Substitutions in a helical minibinder directed at a Truepera cytochrome c

A proline, flanked by a leucine and a methionine in a surface loop, marked the site studied here on cytochrome c from Truepera sp. The binder was a helical miniprotein of 90 residues. All structures and all changes in binding came from computation, and none was measured.

Target sequence: MQLLAEEGAVILAAPPPPPPPPAEPGEVAVALPDGSAIYAAQCAACHQPAGQGIPGVFPPLAGHAPELYNVPGGREFLIKTILYGLVGPITIDGVTYNLPMPAFPQLSDAEIAAVLNYTLTAWGNEALLEADFVPLKPQEVTVLRGLELTPTDVHTLRQGLGLE

Starting binder sequence: QKKYTLEEFYEFIEEFFKRFGNDESSPEEFEKNFEKLSEQDRLKFQFYFQQFLQYAKRGGPSSKSEREWFEEFMNQFAEFLEEILEELEQ

The two are predicted to dock like this:
């Protein structure tokens, strides 16, 4: 039994399996980002830790994100909002919100998918999703990142979802 | 709706702080006026200033999308500040 650390650190009493060799570029199994950690770091200051928002100031995501996802175009709207931001008034359950939401283009495609999938399934939201829910994939973000949208374009898309 | 240049917006912000503090250097007068705001307006005020400071730290917009966002942000922030001053001066 050997538990060797490759860099001269602690040697384990029972041998761990050897680490897999470094994969070739393009063959690396990518660890999925932690959507809850990204939410805490990037989103919770405004949308609050349980996604509840603050009425009239920051929109709720708890109870609302599935409503967006469930309508045609809503999946793309969620991604585009993170990529490009949102400016313009929106109304949710009779409450108007008009603070400009900034973009987060520095988040990777996988990180955006992860934080949105967390938002869609946390705080009781999973129960509001239609049974055929398919988690967002990084490739969907990749396609939408290639668009040169403005935050006003994103607002126009929001208004076209038929939710108000 | 007025479109601000960045320079005009910085001048507007400086003038706001002079008026909101009643031309005093003391944080006491600023805090007194801040406490008169509704909780909702205090949260909006905090949001606007946090975003403004982050933008200033970055040295300006890095994309067309970010440039449009900031132009709309400046307009909304200026409008919000004007409304606050009008309410305090009545």
């Amino acid at each position: 039994m050997q538990l060797l650390a490759e860099e001269g650190a602690v040697i384990l009493a029972a041998p761990p399996p050897p680490p897999p060799p470094p994969a070739e570029p393009g063959e690396v199994a990518v660890a999925l980002p932690d959507g809850s950690a990204i939410y805490a770091a990037q989103c919770a200051a405004c949308h609050q830790p349980a996604g509840q928002g603050i009425p009239g100031v920051f929109p709720p995501l708890a109870g609302h994100a599935p409503e967006l996802y469930n309508v045609p175009g809503g999946r793309e709207f969620l991604i585009k909002t993170i990529l490009y931001g949102l400016v313009g008034p929106i109304t949710i359950d009779g409450v108007t919100y008009n603070l400009p939401m900034p973009a987060f283009p520095q988040l990777s495609d996988a990180e955006i998918a992860a934080v949105l999938n967390y938002t869609l399934t946390a705080w009781g939201n999973e129960a509001l999703l239609e049974a055929d829910f398919v988690p967002l994939k990084p490739q969907e973000v990749t396609v939408l990142r290639g668009l040169e949208l403005t935050p006003t374009d994103v607002h126009t898309l929001r208004q076209g979802l038929g939710l108000e | 709706q007025k479109k601000y240049t960045l320079e005009e917006f910085y001048e507007f912000i400086e003038e706001f702080f002079k008026r909101f503090g009643n031309d005093e250097s003391s944080p006491e007068e600023f805090e007194k006026n801040f406490e008169k705001l509704s909780e909702q307006d205090r949260l909006k005020f905090q949001f606007y200033f946090q975003q403004f400071l982050q933008y200033a730290k970055r040295g300006g917009p890095s994309s067309k999308s970010e440039r449009e966002w900031f132009e709309e942000f400046m307009n909304q922030f200026a409008e919000f500040l004007e409304e606050i001053l009008e309410e305090l001066e009545q």

That proline was target Pro100. In the starting model, the binder's third helix lay against the stretch from target Ile54 to Phe58 and against Leu99 and Pro100. Its fourth helix reached Tyr84, Val87, Pro100 to Pro102, and Thr150 to Thr152. Each mutant was compared with the parent, meaning the best design up to that point.

1. With binder Lys44 and Glu68 both changed to Ala, predicted affinity for the target decreased. Lys44, in the third helix, had rested on target Val57 and Leu99, whereas Ala44 reached only Leu99. Glu68, in the fourth helix, had hydrogen-bonded to target Thr150 and Thr152 and to the Thr152 backbone, while touching Pro151. Ala68 merely touched Thr150. The binder shifted, and its Ser65 lost a hydrogen bond to the backbone of target Tyr84. A carboxylate is a good partner for threonine hydroxyls, so its removal was a plausible cause, although Lys44 may have contributed. The parent was retained.

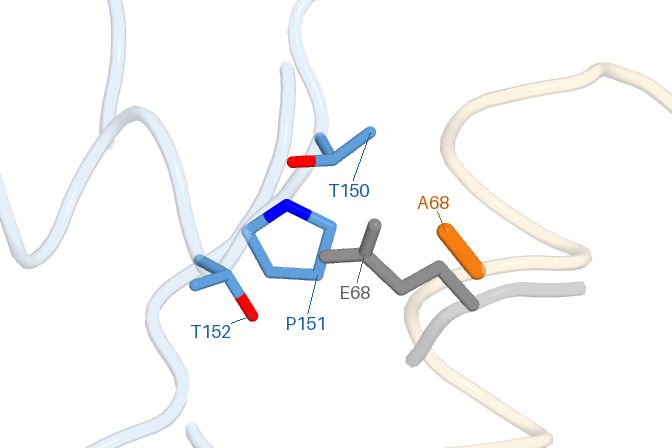
Binder Glu68 to Ala near target Thr150, Pro151 and Thr152, with the old side chain gray, the new one orange and target residues blue, as in the other close-ups. The close-ups each come from a single predicted structure, whose polar contacts are dashed; the text follows the consensus of the predictions, so the two can differ.

2. When binder Phe47 and Tyr48 were both changed to Trp, binding was predicted to be far poorer. Phe47 had sat among target Cys46, Phe58, Leu99 and Pro100, with Tyr48 beside it on Leu99. The mutant could not be placed reliably on the target, so its contacts were unknown. Two adjacent indoles may have been too bulky for this surface, but their effects could not be separated. Neither substitution was kept.

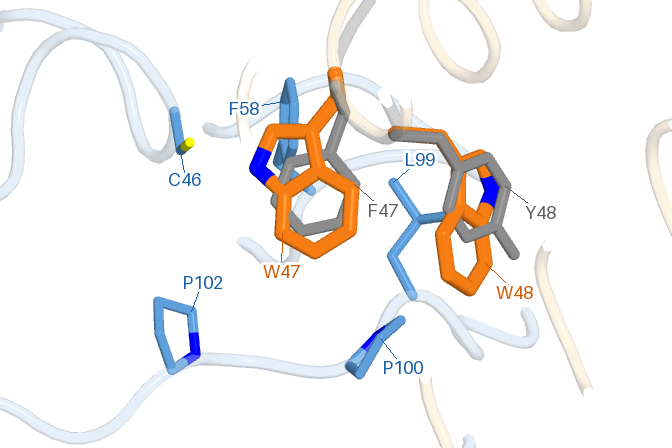
Binder Phe47 to Trp and Tyr48 to Trp, overlaid on the earlier design's pose, with target Cys46, Phe58, Leu99, Pro100 and Pro102.

3. Relative to the parent, binder Gln54 to Ala left the modelled association essentially unaltered. Neither side chain at this third-helix position made lasting contact with the target. The binder settled somewhat differently, but the amide appeared dispensable, and the parent stood.

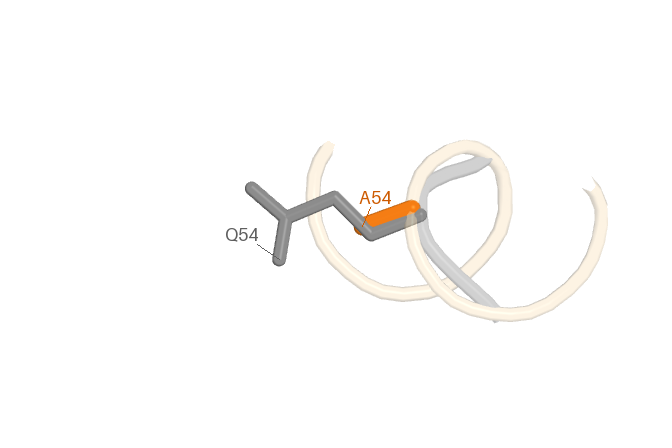
Binder Gln54 to Ala, with the old binder overlaid on the new pose and no target residue near enough to draw.

4. Carrying Phe73 to Met, the binder was expected to bind about as before. Both side chains lay against target Pro100, suggesting that a flexible nonpolar chain could cover the proline from the fourth helix about as well as a ring. The binder moved, and its Gln76 gained a hydrogen bond to the backbone of target Asn98, with no net benefit. Phe73 was retained.

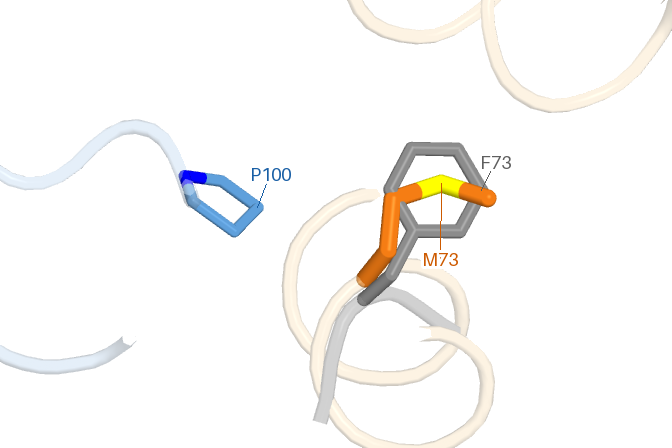
Binder Phe73 to Met beside target Pro100.

5. Binder Gln40 to Lys seemed not to matter for predicted binding. The third-helix glutamine had hydrogen-bonded to the backbone of target Pro55 and touched Gly56 and Val57. In the shifted complex, lysine kept only the Val57 contact. A hydrogen bond at the rim of an interface competes with water, which may explain why losing this one cost so little. The parent was unchanged.

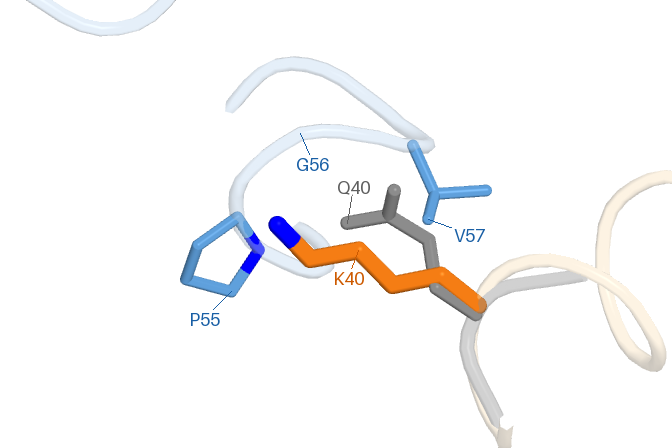
Binder Gln40 to Lys near target Pro55, Gly56 and Val57, with the old binder overlaid on the new pose.

6. With binder Ser65 to Ala and Trp69 to Phe, computed affinity stayed about level. Ala65 exchanged the serine's hydrogen bond to the target Tyr84 backbone for simple contact with that residue. Trp69, in the fourth helix, had spanned target Val87, Pro100, Met101, Pro102 and Pro151 and hydrogen-bonded to the Met101 backbone. Phe69 lost that bond and Pro151, and binder Phe73 came off Pro100. The smaller ring still covered most of the nonpolar patch, which was perhaps sufficient. The pair was not adopted.

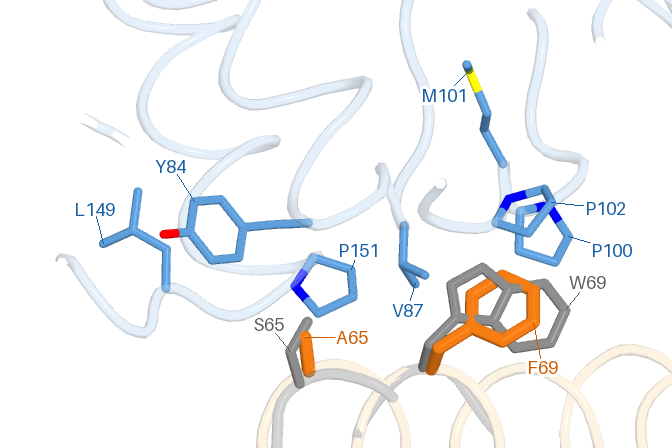
Binder Trp69 to Phe and Ser65 to Ala, with target Tyr84, Val87, Pro100, Met101, Pro102, Leu149 and Pro151.

7. When binder Glu68 to Arg and Glu72 to Lys were made together, modelled binding was poorer. Arg68 only grazed target Thr150 and formed none of the glutamate's hydrogen bonds. Lys72, a helical turn away, lay on target Val87 as Glu72 had. Binder Ser65 lost its bond to Tyr84, while Tyr48 gained contact with Pro100 and Gln76 bonded to the Asn98 backbone. As in mutant 1, the decline suggested that the threonines favored an acceptor at position 68, though a second substitution again prevented firm attribution. Both glutamates stayed in the parent.

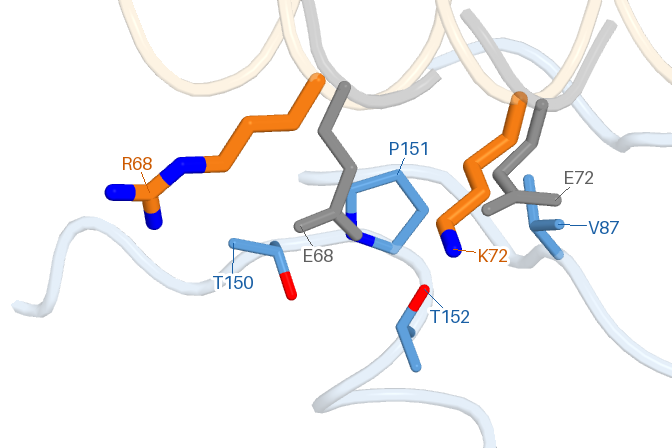
Binder Glu68 to Arg and Glu72 to Lys, with target Val87, Thr150, Pro151 and Thr152.

8. Relative to the parent, binder Phe47 to Met greatly weakened the predicted association. No trustworthy bound arrangement emerged, and this time a single substitution was responsible. Methionine is nonpolar but lacks the flat, rigid face that phenylalanine had presented to target Cys46, Phe58, Leu99 and Pro100. Together with mutant 2, this implied that the pocket selected for shape and size as well as hydrophobicity. Phe47 was kept.

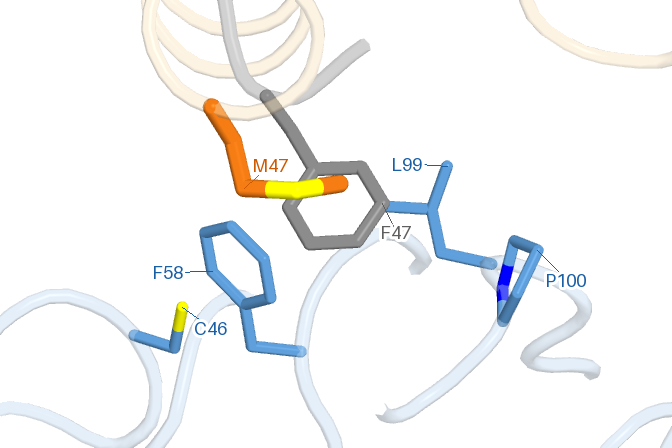
Binder Phe47 to Met, with target Cys46, Phe58, Leu99 and Pro100.

9. Carrying Leu43 to Tyr and Glu72 to Val, the binder was expected to bind more readily. Leu43, in the third helix, had touched target Ile54 and Val57, and the tyrosine extended to Phe58 as well. Val72 kept the contact with target Val87, now pairing two nonpolar side chains. As the binder shifted, Trp69 added a hydrogen bond to the target Pro100 backbone and Gln76 added one to the Asn98 backbone. Better matching of hydrophobic surfaces was a reasonable explanation, but neither substitution was tested alone. This mutant became the parent.

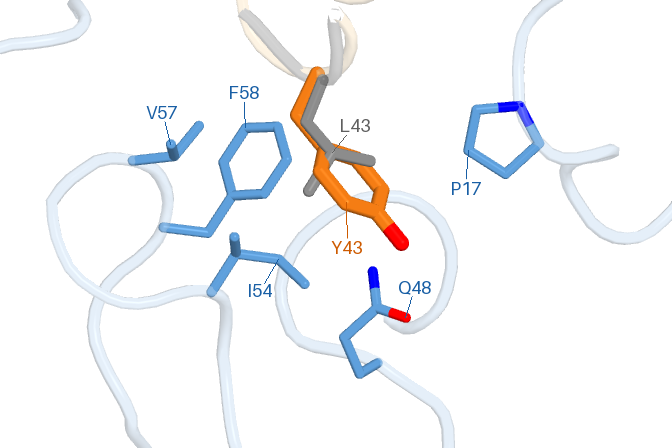
Binder Leu43 to Tyr with target Pro17, Gln48, Ile54, Val57 and Phe58, the old binder overlaid on the new pose.

10. Binder Ser65 to Ala, made alone, appeared to have little bearing on computed binding. The hydrogen bond to the target Tyr84 backbone disappeared, and in the adjusted complex alanine only brushed Tyr84, Leu149, Thr150 and Pro151. Loss of this bond was therefore unlikely to account for mutants 1 and 7. The parent kept its serine.

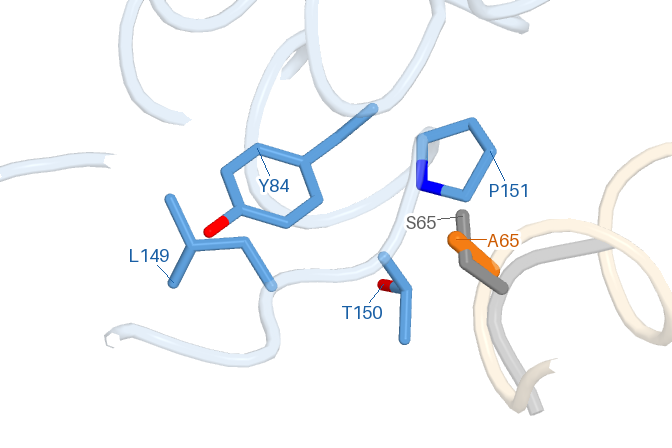
Binder Ser65 to Ala near target Tyr84, Leu149, Thr150 and Pro151.

11. With binder Tyr48 to Ile and Gln51 to Leu, predicted affinity fell sharply. Ile48 did not maintain the tyrosine's contact with target Leu99, while Leu51 pressed on Pro102, which the glutamine had scarcely reached. The binder moved: Phe47 left Pro100 and met Pro102, Tyr43 lost Val57, and Ser65 bonded to the backbone of Leu149 in place of Tyr84. Either the shorter, branched side chain at 48 or the new contact at 51 could have drawn the third helix out of position. Both were discarded.

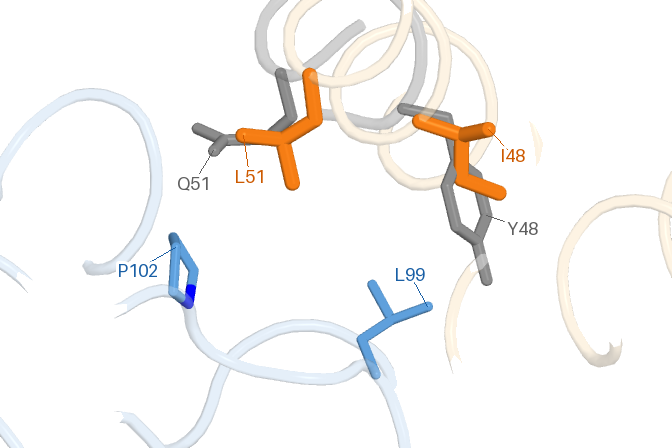
Binder Gln51 to Leu and Tyr48 to Ile, with target Leu99 and Pro102.

12. When binder Tyr10 to Glu was combined with Trp69 to Phe, modelled binding was comparable to the parent's. Position 10, in the first helix, had no persistent target contact in either form. Phe69 stayed on target Pro100, Met101 and Pro102 but lost Val87, Pro151 and both backbone hydrogen bonds. Binder Gln76 came against Pro100 as the complex shifted. As in mutant 6, aromatic cover of the loop seemed to count for more than the indole's hydrogen bonding. The parent was retained.

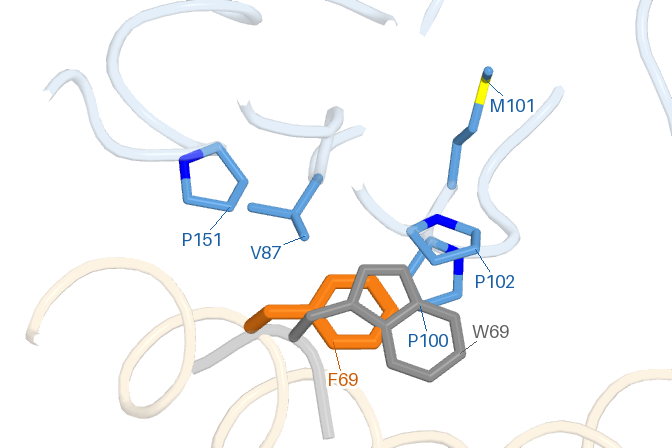
Binder Trp69 to Phe, with target Val87, Pro100, Met101, Pro102 and Pro151.

13. Relative to the parent, binder Phe45 to Ser did not appreciably alter the predicted association. Although it lay in the third helix next to interface residues, position 45 engaged the target with neither side chain. This probably explained why so large a chemical change was tolerated, despite some movement of the binder. It was not carried forward.

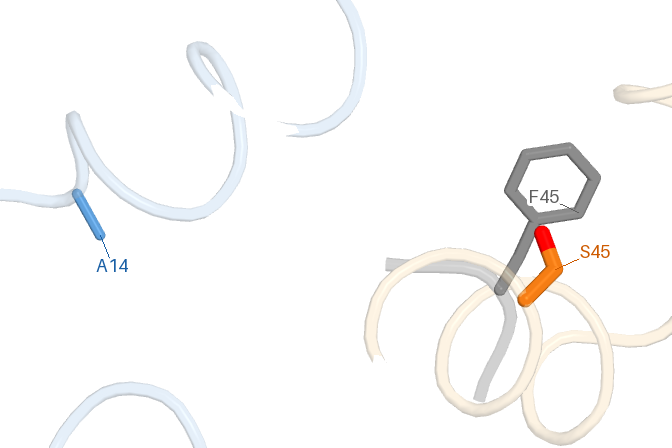
Binder Phe45 to Ser, with target Ala14.

14. Carrying Tyr48 to Trp and Phe52 to Ile, the binder was expected to bind less readily. Trp48 kept target Leu99 and added Pro100, but the binder shifted and its Phe73 lost Pro100. Position 52, in the same helix as 48, made no stable target contact before or after. The indole may have displaced an existing contact, or Ile52 may have disturbed the binder's own packing. The milder outcome than in mutant 2 suggested that Trp48 did not explain that result by itself. The parent stood.

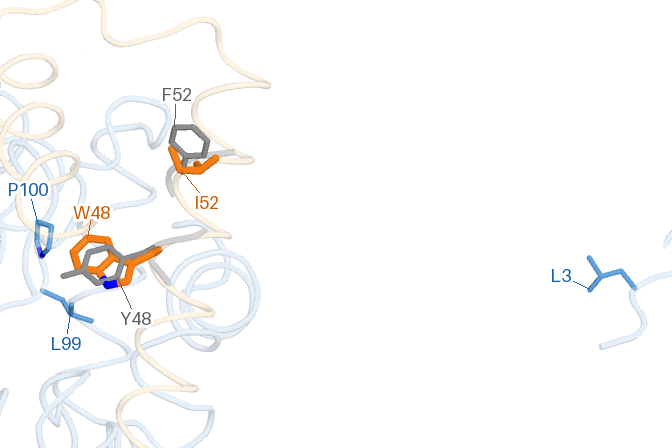
Binder Tyr48 to Trp and Phe52 to Ile, with target Leu3, Leu99 and Pro100.

15. Binder Asp23 to Pro seemed to help predicted binding. This loop position made no sustained contact with the target as either residue. The binder shifted and its Tyr43 lost target Val57, so the contacts did not explain the gain. Proline restricts the backbone and might have steadied the loop, but this was conjecture. The mutant became the parent.

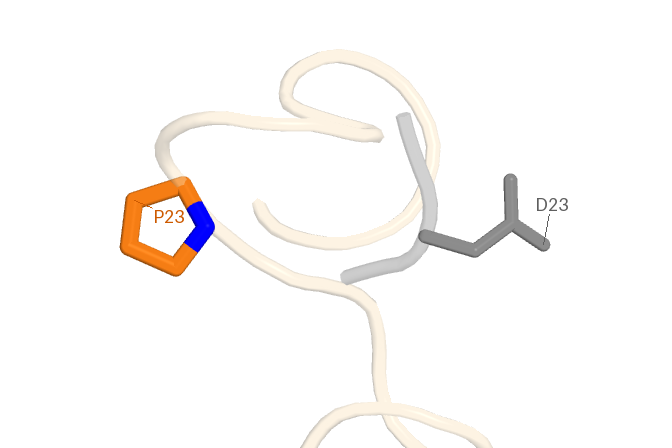
Binder Asp23 to Pro, with the old binder overlaid on the new pose and no target residue near enough to draw.

16. With binder Arg58 and Ser65 both changed to Ala, computed affinity remained about the same. Position 58, in the third helix, did not engage the target in either form. Ala65 again rested on target Tyr84 without the backbone hydrogen bond, consistent with mutants 6 and 10. Neither substitution was adopted.

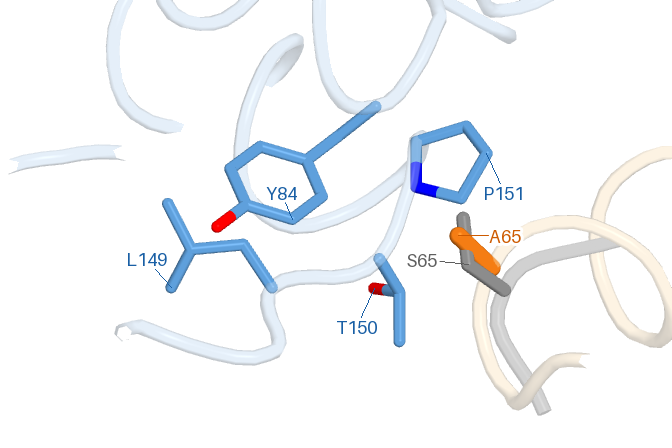
Binder Ser65 to Ala beside target Tyr84, Leu149, Thr150 and Pro151.

The best design overall was mutant 15, which carried Asp23 to Pro, Leu43 to Tyr and Glu72 to Val. It was predicted to bind better than the starting design, and its interface was modelled with confidence.

Final binder sequence: QKKYTLEEFYEFIEEFFKRFGNPESSPEEFEKNFEKLSEQDRYKFQFYFQQFLQYAKRGGPSSKSEREWFEVFMNQFAEFLEEILEELEQ

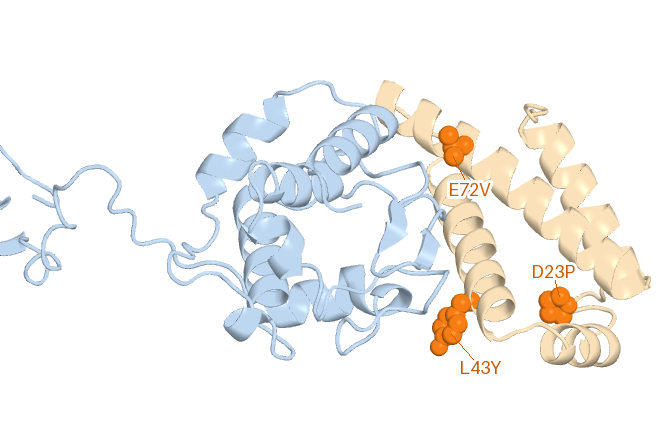
The whole final complex, with the target pale blue, the binder pale orange and side chains that differ from the start shown as orange spheres.

The predictions favored a binder that covered the target's nonpolar loops with well-fitted rings and offered a carboxylate to its threonines. The clearest preference was for Phe at binder position 47, against target Phe58, Leu99 and Pro100. Position 69 was well served by either Trp or Phe over Pro100 to Pro102, and position 73 by Phe or Met. Tyr43, facing target Ile54 and Phe58, and Val72, facing Val87, were favored as a pair, and Pro23 helped from outside the interface. Glu68 at target Thr150 and Thr152, Tyr48 on Leu99 and, less certainly, Lys44 appeared worth preserving, though the evidence came only from double mutants. The hydrogen bonds of binder Gln40 and Ser65 were dispensable. The predictions argued against replacing the ring at 47, removing or reversing the charge at 68, and reshaping positions 48, 51 and 52, even where a new side chain gained a contact.